Scientist: How does a nanobody grip a patch of helices and loops that mixes small polar side chains, prolines, leucines and exposed backbone? The target is the small subunit of bacterial 3-isopropylmalate dehydratase.

Its sequence is: MTATPAVPSESTPISGRSWKLGHDIDTDQIIPSQYLVLGSLTQMATHCLETQRTDFAAQCQPGDIVVAGRNFGCGSSREQAPVVLKTLGVGAIVALGYARIFARNAINNALPVIVLPEAEDIPDGHRLSIVLAAGVLNDLDNGRTWKFEPITGLPGKILEAGGLINYLRAEQSA

The starting nanobody is: QVQLVESGGGLVQVGGSLRLSCVVSGSVSNIKFMGWYRQAPGKRREMVADILRFGDAEYAGSVKGRFTISRDNAKKTSYLQMNNVKPEDTGVYYCRLFASGIYWGQGTQVTVSS

Modelled complex:
């Protein structure tokens, strides 16, 4: 008898509705440079993605998921871009690919970035459920399931700790 | 329908303390930020403090270390504890709520006297 115990389910799924964007969404489209002078994260966040989805900042619910195409976060290396998304309660980003510096800044600020070749198949406005550790994305509205490569190694540990600063503090205490 | 009511303003001596309160009434959900802004005569309204959904707070540099923002989710209330006040803290203090839109209170006057 080789019955395996049920897989431990310690991870809470990231759950929210999809906000579908296009390809090549750059950091200026995420947070226009004119608002960087406001000096306040909360003031900047009210303008997040305003040229792409007019009501995004106001309508985004905790756990909502940004779905995008290729090269998300291209352009300048402004850390404010992933931070304003996180501040609004975005649970994760799912895209065909990311600018490398954007992905690093997102992970460092505890915003998961998921590479999914099938991201274009995810409909706008659908309820999604993401189990990061299992590499599973479910569309709860149409029953489709996709697999993605889990975020592991140092980036995974940084996410698990709740961001780079938390990770470094935990390393010092160990 | 959504209303923000400030209280606790008034006259305070330099170096003194004052506590402002903002109560949110009406039907509102998905409160992302609660905060305090202030406006001195002839100047534009500026951020003083904001408290995020998850409890982290943001402060203007001029008040950091002296002011503390907090929120009571059960009472839908935010508080601004103002310690070691200075003359430049004089102004009308407005409560701000960011949810499905931006909502402002009518303001409460704070006057710091020497």
């Amino acid at each position: 008898m080789t019955a395996t115990p049920a897989v431990p389910s310690e991870s809470t799924p990231i759950s929210g509705r999809s906000w579908k964007l296009g390809h090549d969404i750059d950091t200026d489209q995420i947070i226009p440079s004119q608002y960087l002078v406001l000096g306040s994260l909360t003031q900047m966040a009210t303008h997040c993605l305003e040229t792409q989805r007019t009501d995004f900042a106001a309508q985004c619910q905790p756990g909502d998921i940004v779905v995008a195409g290729r090269n998300f976060g291209c352009g300048s290396s402004r850390e404010q871009a992933p931070v304003v998304l996180k501040t609004l309660g975005v649970g994760a980003i799912v895209a065909l690919g990311y600018a490398r510096i954007f992905a690093r800044n997102a992970i460092n600020n505890a915003l998961p970035v998921i590479v999914l070749p099938e991201a274009e198949d995810i409909p706008d406005g659908h309820r999604l459920s993401i189990v990061l550790a299992a590499g599973v994305l479910n569309d709860l509205d149409n029953g489709r399931t996709w697999k993605f490569e889990p975020i592991t190694g140092l980036p995974g540990k940084i996410l698990e700790a709740g961001g780079l600063i938390n990770y470094l503090r935990a390393e010092q205490s160990a | 329908q959504v209303q923000l009511v400030e209280s606790g303003g008034g006259l305070v001596q330099v170096g003194g303390s004052l506590r402002l309160s903002c109560v949110v009434s009406g039907s509102v959900s998905n409160i992302k930020f609660m905060g305090w802004y202030r406006q001195a005569p002839g100047k534009r309204r500026e951020m003083v403090a904001d408290i995020l959904r998850f409890g982290d707070a943001e402060y203007a540099g001029s008040v950091k270390g002296r002011f503390t923002i907090s929120r009571d989710n059960a009472k839908k209330t935010s508080y601004l504890q103002m310690n070691n006040v200075k003359p430049e803290d004089t102004g009308v203090y407005y409560c701000r709520l960011f949810a499905s839109g931006i909502y402002w209170g009518q303001g409460t006057q704070v006057t710091v006297s020497s």

Colleague: It has to cover nonpolar surface without stranding polar groups. Every structure and effect here comes from a computed prediction of the interface, not from measurement. Numbering is sequential along each chain, with no antibody scheme.

Scientist: The first round is R53->Y + F54->W, in CDR2. What happens?

Colleague: The predicted effect is positive, and this becomes the baseline. The start has no reliable placement, whereas now W54 grazes target P5, T87 and G89. Y53 makes no consistent contact, but the two substitutions arrive together, so neither gets sole credit.

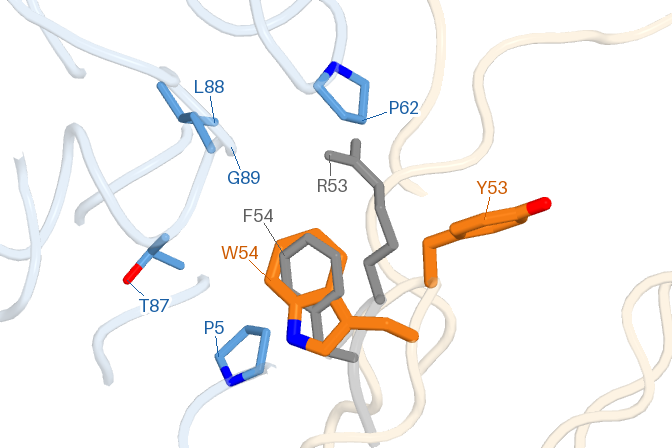
R53->Y + F54->W near target P5, T87 and G89, with old side chains gray, new ones orange and target residues blue. Only one of the repeated predictions is pictured each time, with dashes for its possible hydrogen bonds; some don't hold up in repeat predictions, and the text doesn't count them.

Scientist: And L52->N, next door?

Colleague: It is more likely to bind, by the model, and is carried forward. L52 only brushes target T42 and T87, while N52 rests against T87. The nanobody shifts, giving up contacts with target S40, Q43 and C60, but Y53 reaches target P5, and W54 lies against target K86 and hydrogen-bonds to its backbone. The smaller, polar side chain may allow this seating.

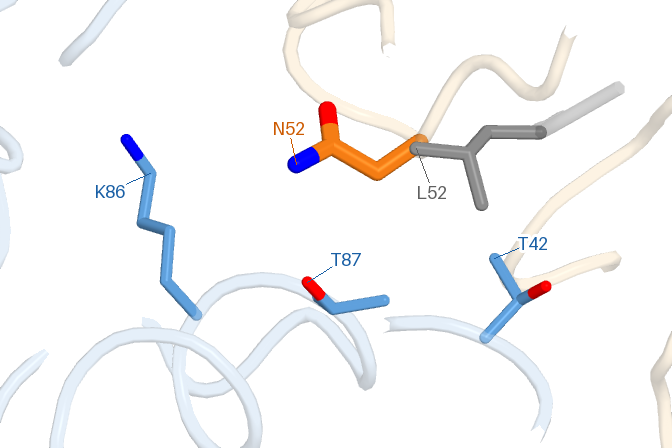
L52->N with target T42, K86 and T87.

Scientist: What about F33->Y + Y53->D, spanning CDR1 and CDR2?

Colleague: The predicted effect is strongly negative. In the baseline, F33 covers target T42 and T87, and Y53 meets target P5 and P62. The variant has no dependable pose. Burying a hydroxyl or putting a charge beside prolines could each be costly.

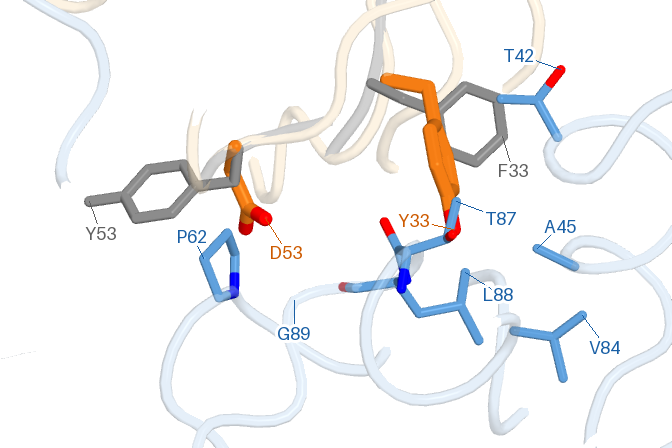
F33->Y + Y53->D laid onto the earlier pose, with target T42, P62 and T87.

Scientist: How does I51->N + F98->Y fare, in CDR2 and CDR3?

Colleague: The predicted effect is neutral, so the baseline stays. Position 51 has no lasting contact either way. Y98 keeps the ring against target T46 and A57, trading target L88 for a hydrogen bond to the backbone of A58. Elsewhere F33 gains packing while D56 loses its salt bridge to target K86, so the changes may cancel.

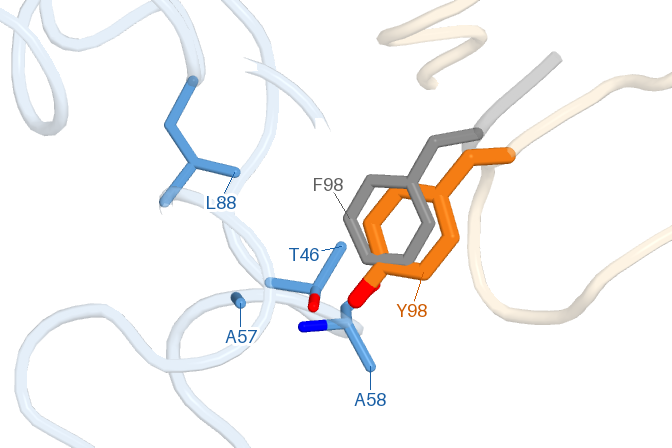
F98->Y with target T46, A57, A58 and L88.

Scientist: Suppose CDR2 takes W54->Y?

Colleague: By the model, binding is much less likely. Tryptophan spans target A6, K86, G89 and G91. Tyrosine reaches only K86 and G89, and its backbone hydrogen bond goes to G89 instead of K86. The larger indole, with its NH donor, seems to fit this stretch better.

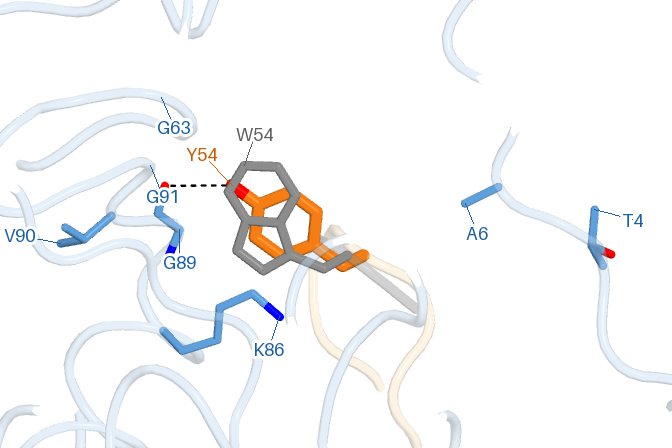
W54->Y with target A6, K86, G89 and G91.

Scientist: What does F33->W do in CDR1?

Colleague: Its predicted effect is negative. The bigger ring keeps target T42 and T87 and adds A45, T46 and L88. However, Y53 leaves target P5, and E58 loses target S40 and its hydrogen bond to the L41 backbone. Extra bulk apparently disturbs more than it adds.

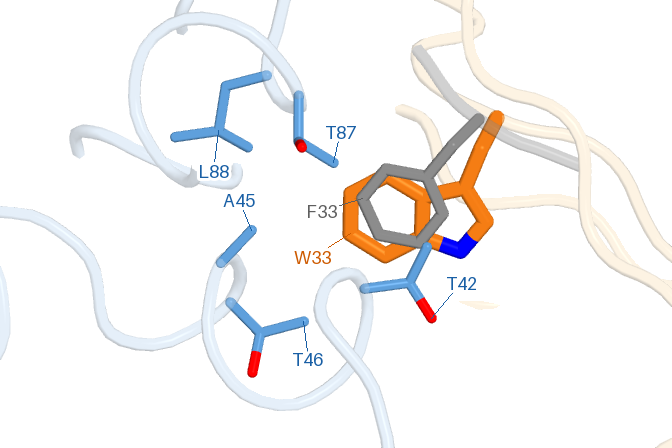
F33->W with target T42, A45, T46, T87 and L88.

Scientist: This round is E58->F, in CDR2.

Colleague: That design is far less likely to bind, by the model. E58 lies against target S40 and L41 and hydrogen-bonds to the L41 backbone. Phenylalanine still touches L41 but cannot make that bond, which probably matters more than the packing F33 gains elsewhere.

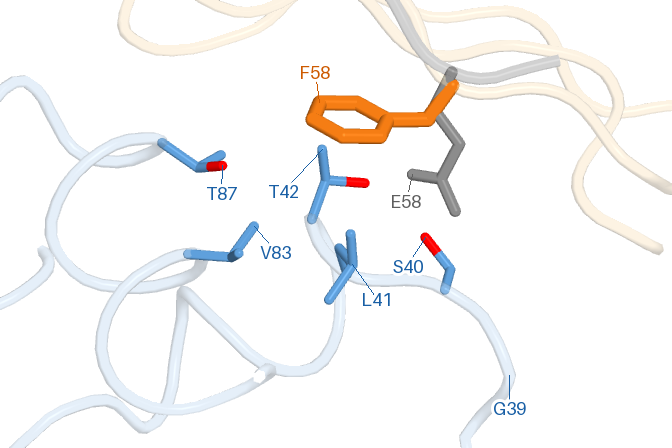
E58->F with target S40, L41 and T42.

Scientist: And N52->L + Y53->H, in the same loop?

Colleague: A large negative effect is predicted. L52 still meets target T87, but H53 keeps only P62 of the two target prolines. The nanobody moves, losing both the W54 hydrogen bond and the D56 salt bridge to target K86. That fits the earlier preference for asparagine, though histidine may share the blame.

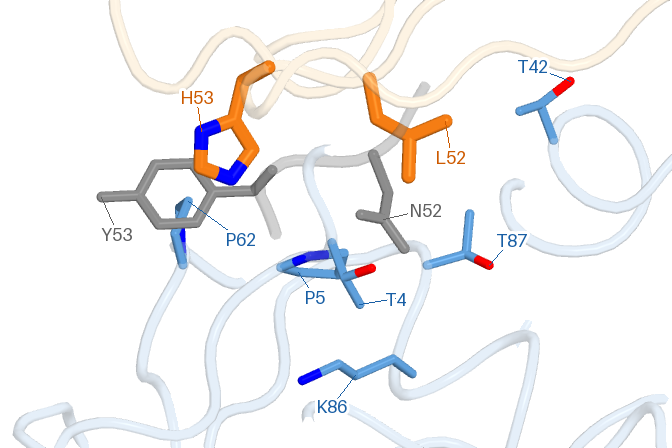
N52->L + Y53->H with target P5, P62, K86 and T87.

Scientist: What comes of N30->T + N52->Y, in CDR1 and CDR2?

Colleague: Binding becomes much less likely in the model. Position 30 moves from target Q61 to P62, and Y52 reaches target T2 and T42 as well as T87. In the altered pose, binder K32 loses target C60 and its hydrogen bond to the backbone of target A57. The ring may be too bulky, but its effect isn't isolated.

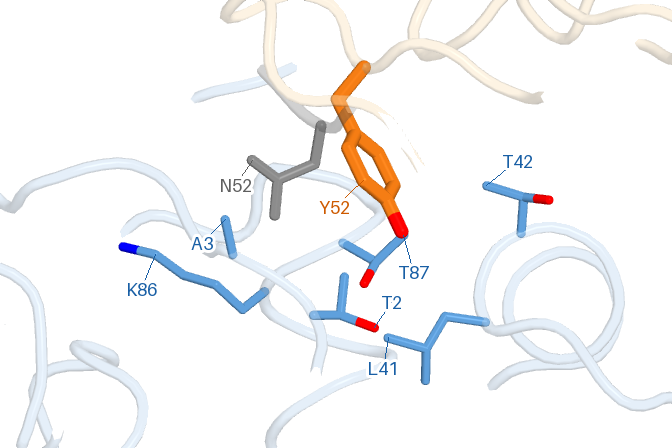
N52->Y with target T2, T42 and T87.

Scientist: Take F33->L + D50->T, in those same loops.

Colleague: The prediction is strongly negative. Both original residues touch target T42, with D50 hydrogen-bonding to it, and the variant finds no convincing placement. Weakened support around that threonine is a plausible cause, through either substitution or both.

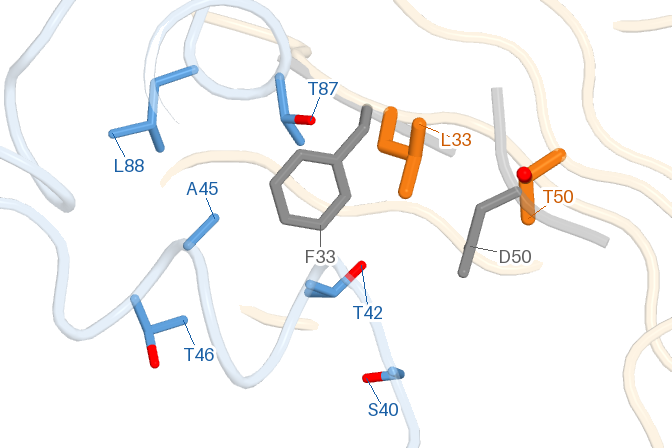
F33->L + D50->T with target T42 and T87.

Scientist: What about Y53->L alone, in CDR2?

Colleague: The model makes it less likely to bind. Leucine touches target G89 instead of P5 and P62, the pose changes, and the salt bridge to target K86 disappears. Aromatic faces often stack well on prolines, which may explain the preference for tyrosine.

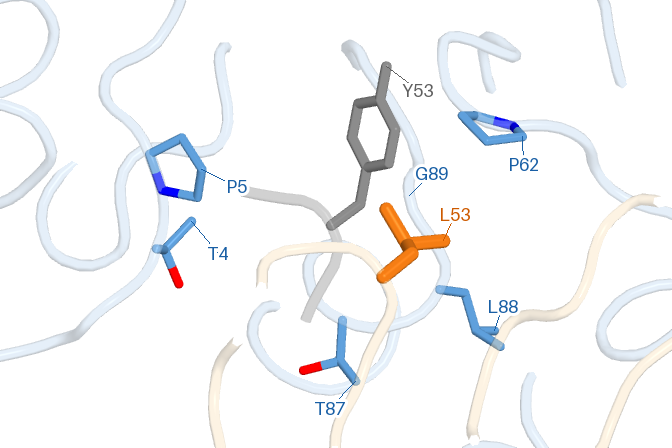
Y53->L with target P5, P62 and G89.

Scientist: And D50->V, also in CDR2?

Colleague: The predicted effect is large and negative. Valine cannot replace aspartate's hydrogen bond to target T42, and no trustworthy pose remains. Since the design with T50 also loses its pose, the carboxylate itself may be needed.

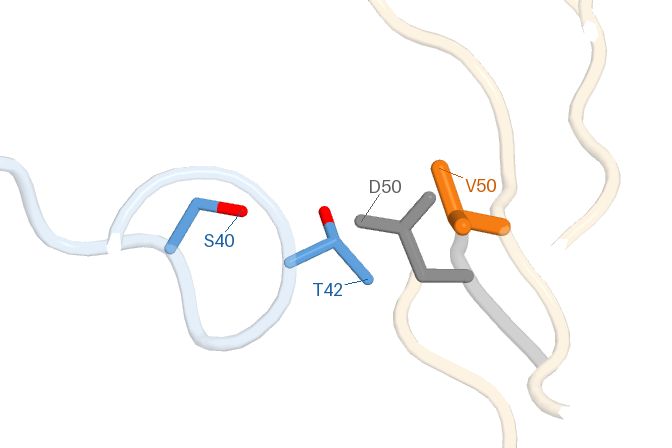
D50->V with target S40 and T42.

Scientist: How does I102->D turn out, in CDR3?

Colleague: It is much more likely to bind, by the model, and becomes the baseline. I102 has no persistent contact, and D102 only skims target T46. F98 gains target A58 while Y53 loses target P5. These small changes don't explain so large an effect.

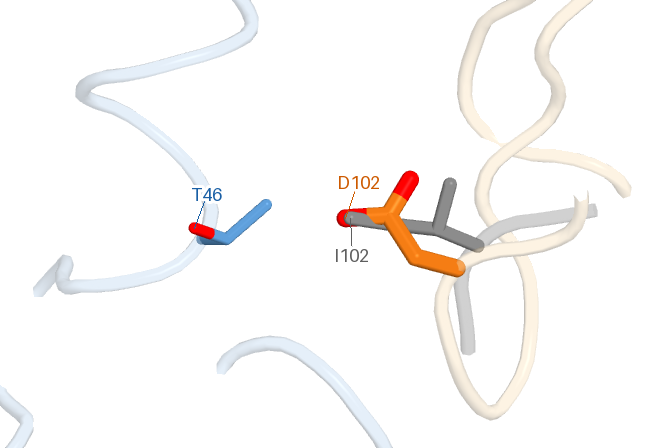
I102->D with target T46.

Scientist: What about the binder's A57->T + A99->I, in CDR2 and CDR3?

Colleague: The predicted effect is positive, and both are kept. Position 57 holds no stable contact before or after, and I99, like alanine, just brushes target A57 and A58. Binder S100 takes over from F98 against target A58. The contacts offer no clear cause, nor a way to divide the credit.

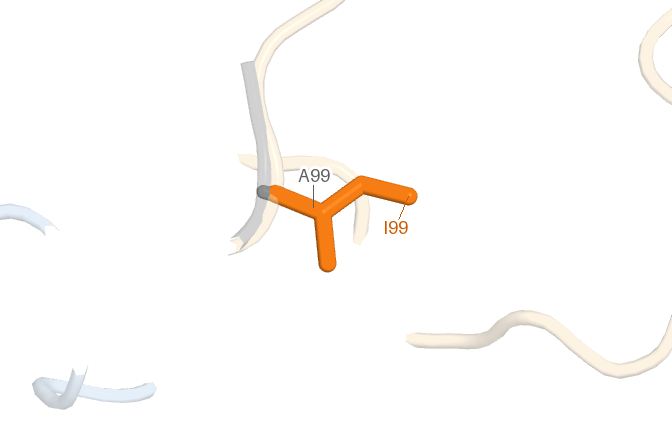
A99->I, with no target residue close enough to be drawn.

Scientist: And E58->F in CDR2, on this baseline?

Colleague: The predicted effect is negative, so glutamate stays. Phenylalanine again keeps target L41 but loses S40 and the backbone hydrogen bond, and K32 slips off target C60. The same direction on two backgrounds suggests that this polar contact matters.

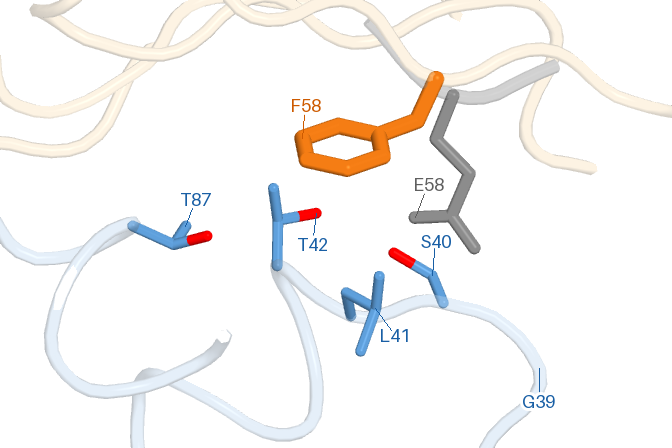
E58->F with target G39, S40 and L41.

Scientist: Which design comes out best overall?

Colleague: The one carrying L52->N + R53->Y + F54->W + A57->T + A99->I + I102->D. By the model, it is far more likely to bind than the start, and its interface is confidently predicted.

Its sequence is: QVQLVESGGGLVQVGGSLRLSCVVSGSVSNIKFMGWYRQAPGKRREMVADINYWGDTEYAGSVKGRFTISRDNAKKTSYLQMNNVKPEDTGVYYCRLFISGDYWGQGTQVTVSS

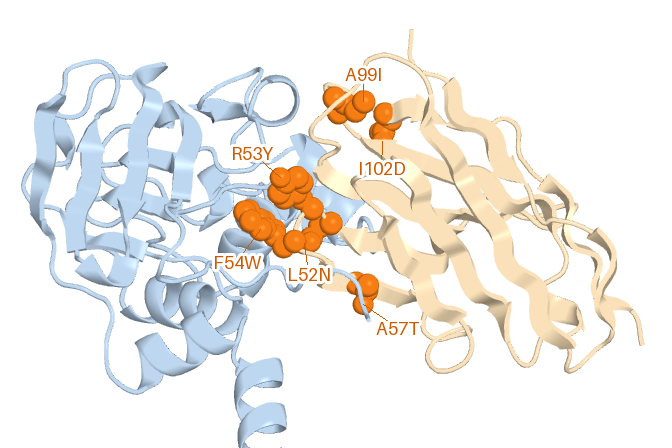
The whole final complex, with the target pale blue, the binder pale orange and side chains that differ from the start as orange spheres.

Scientist: So what does this target want from a binder?

Colleague: The predictions favor polar partners set among well-sized rings. On the binder, that means D50 bonding to target T42, E58 to the backbone of target L41, and a compact N52 against target T87. The favored rings are F33 over both threonines, Y53 on target P62, and W54 along target K86, G89 and G91.

Binder K32 bonds to the target backbone at A57, A58 and C60, D56 pairs with target K86, and R96 bonds to target T42, though none of the three is varied. In CDR3, F98 covers target T46 and A57, and aspartate is favored over isoleucine at 102 despite scant contact.

The predictions argue against hydrophobic replacements at 50 or 58, a larger ring at 33, leucine at 53 and a smaller ring at 54. They also discourage extra packing that comes at the cost of the backbone hydrogen bonds.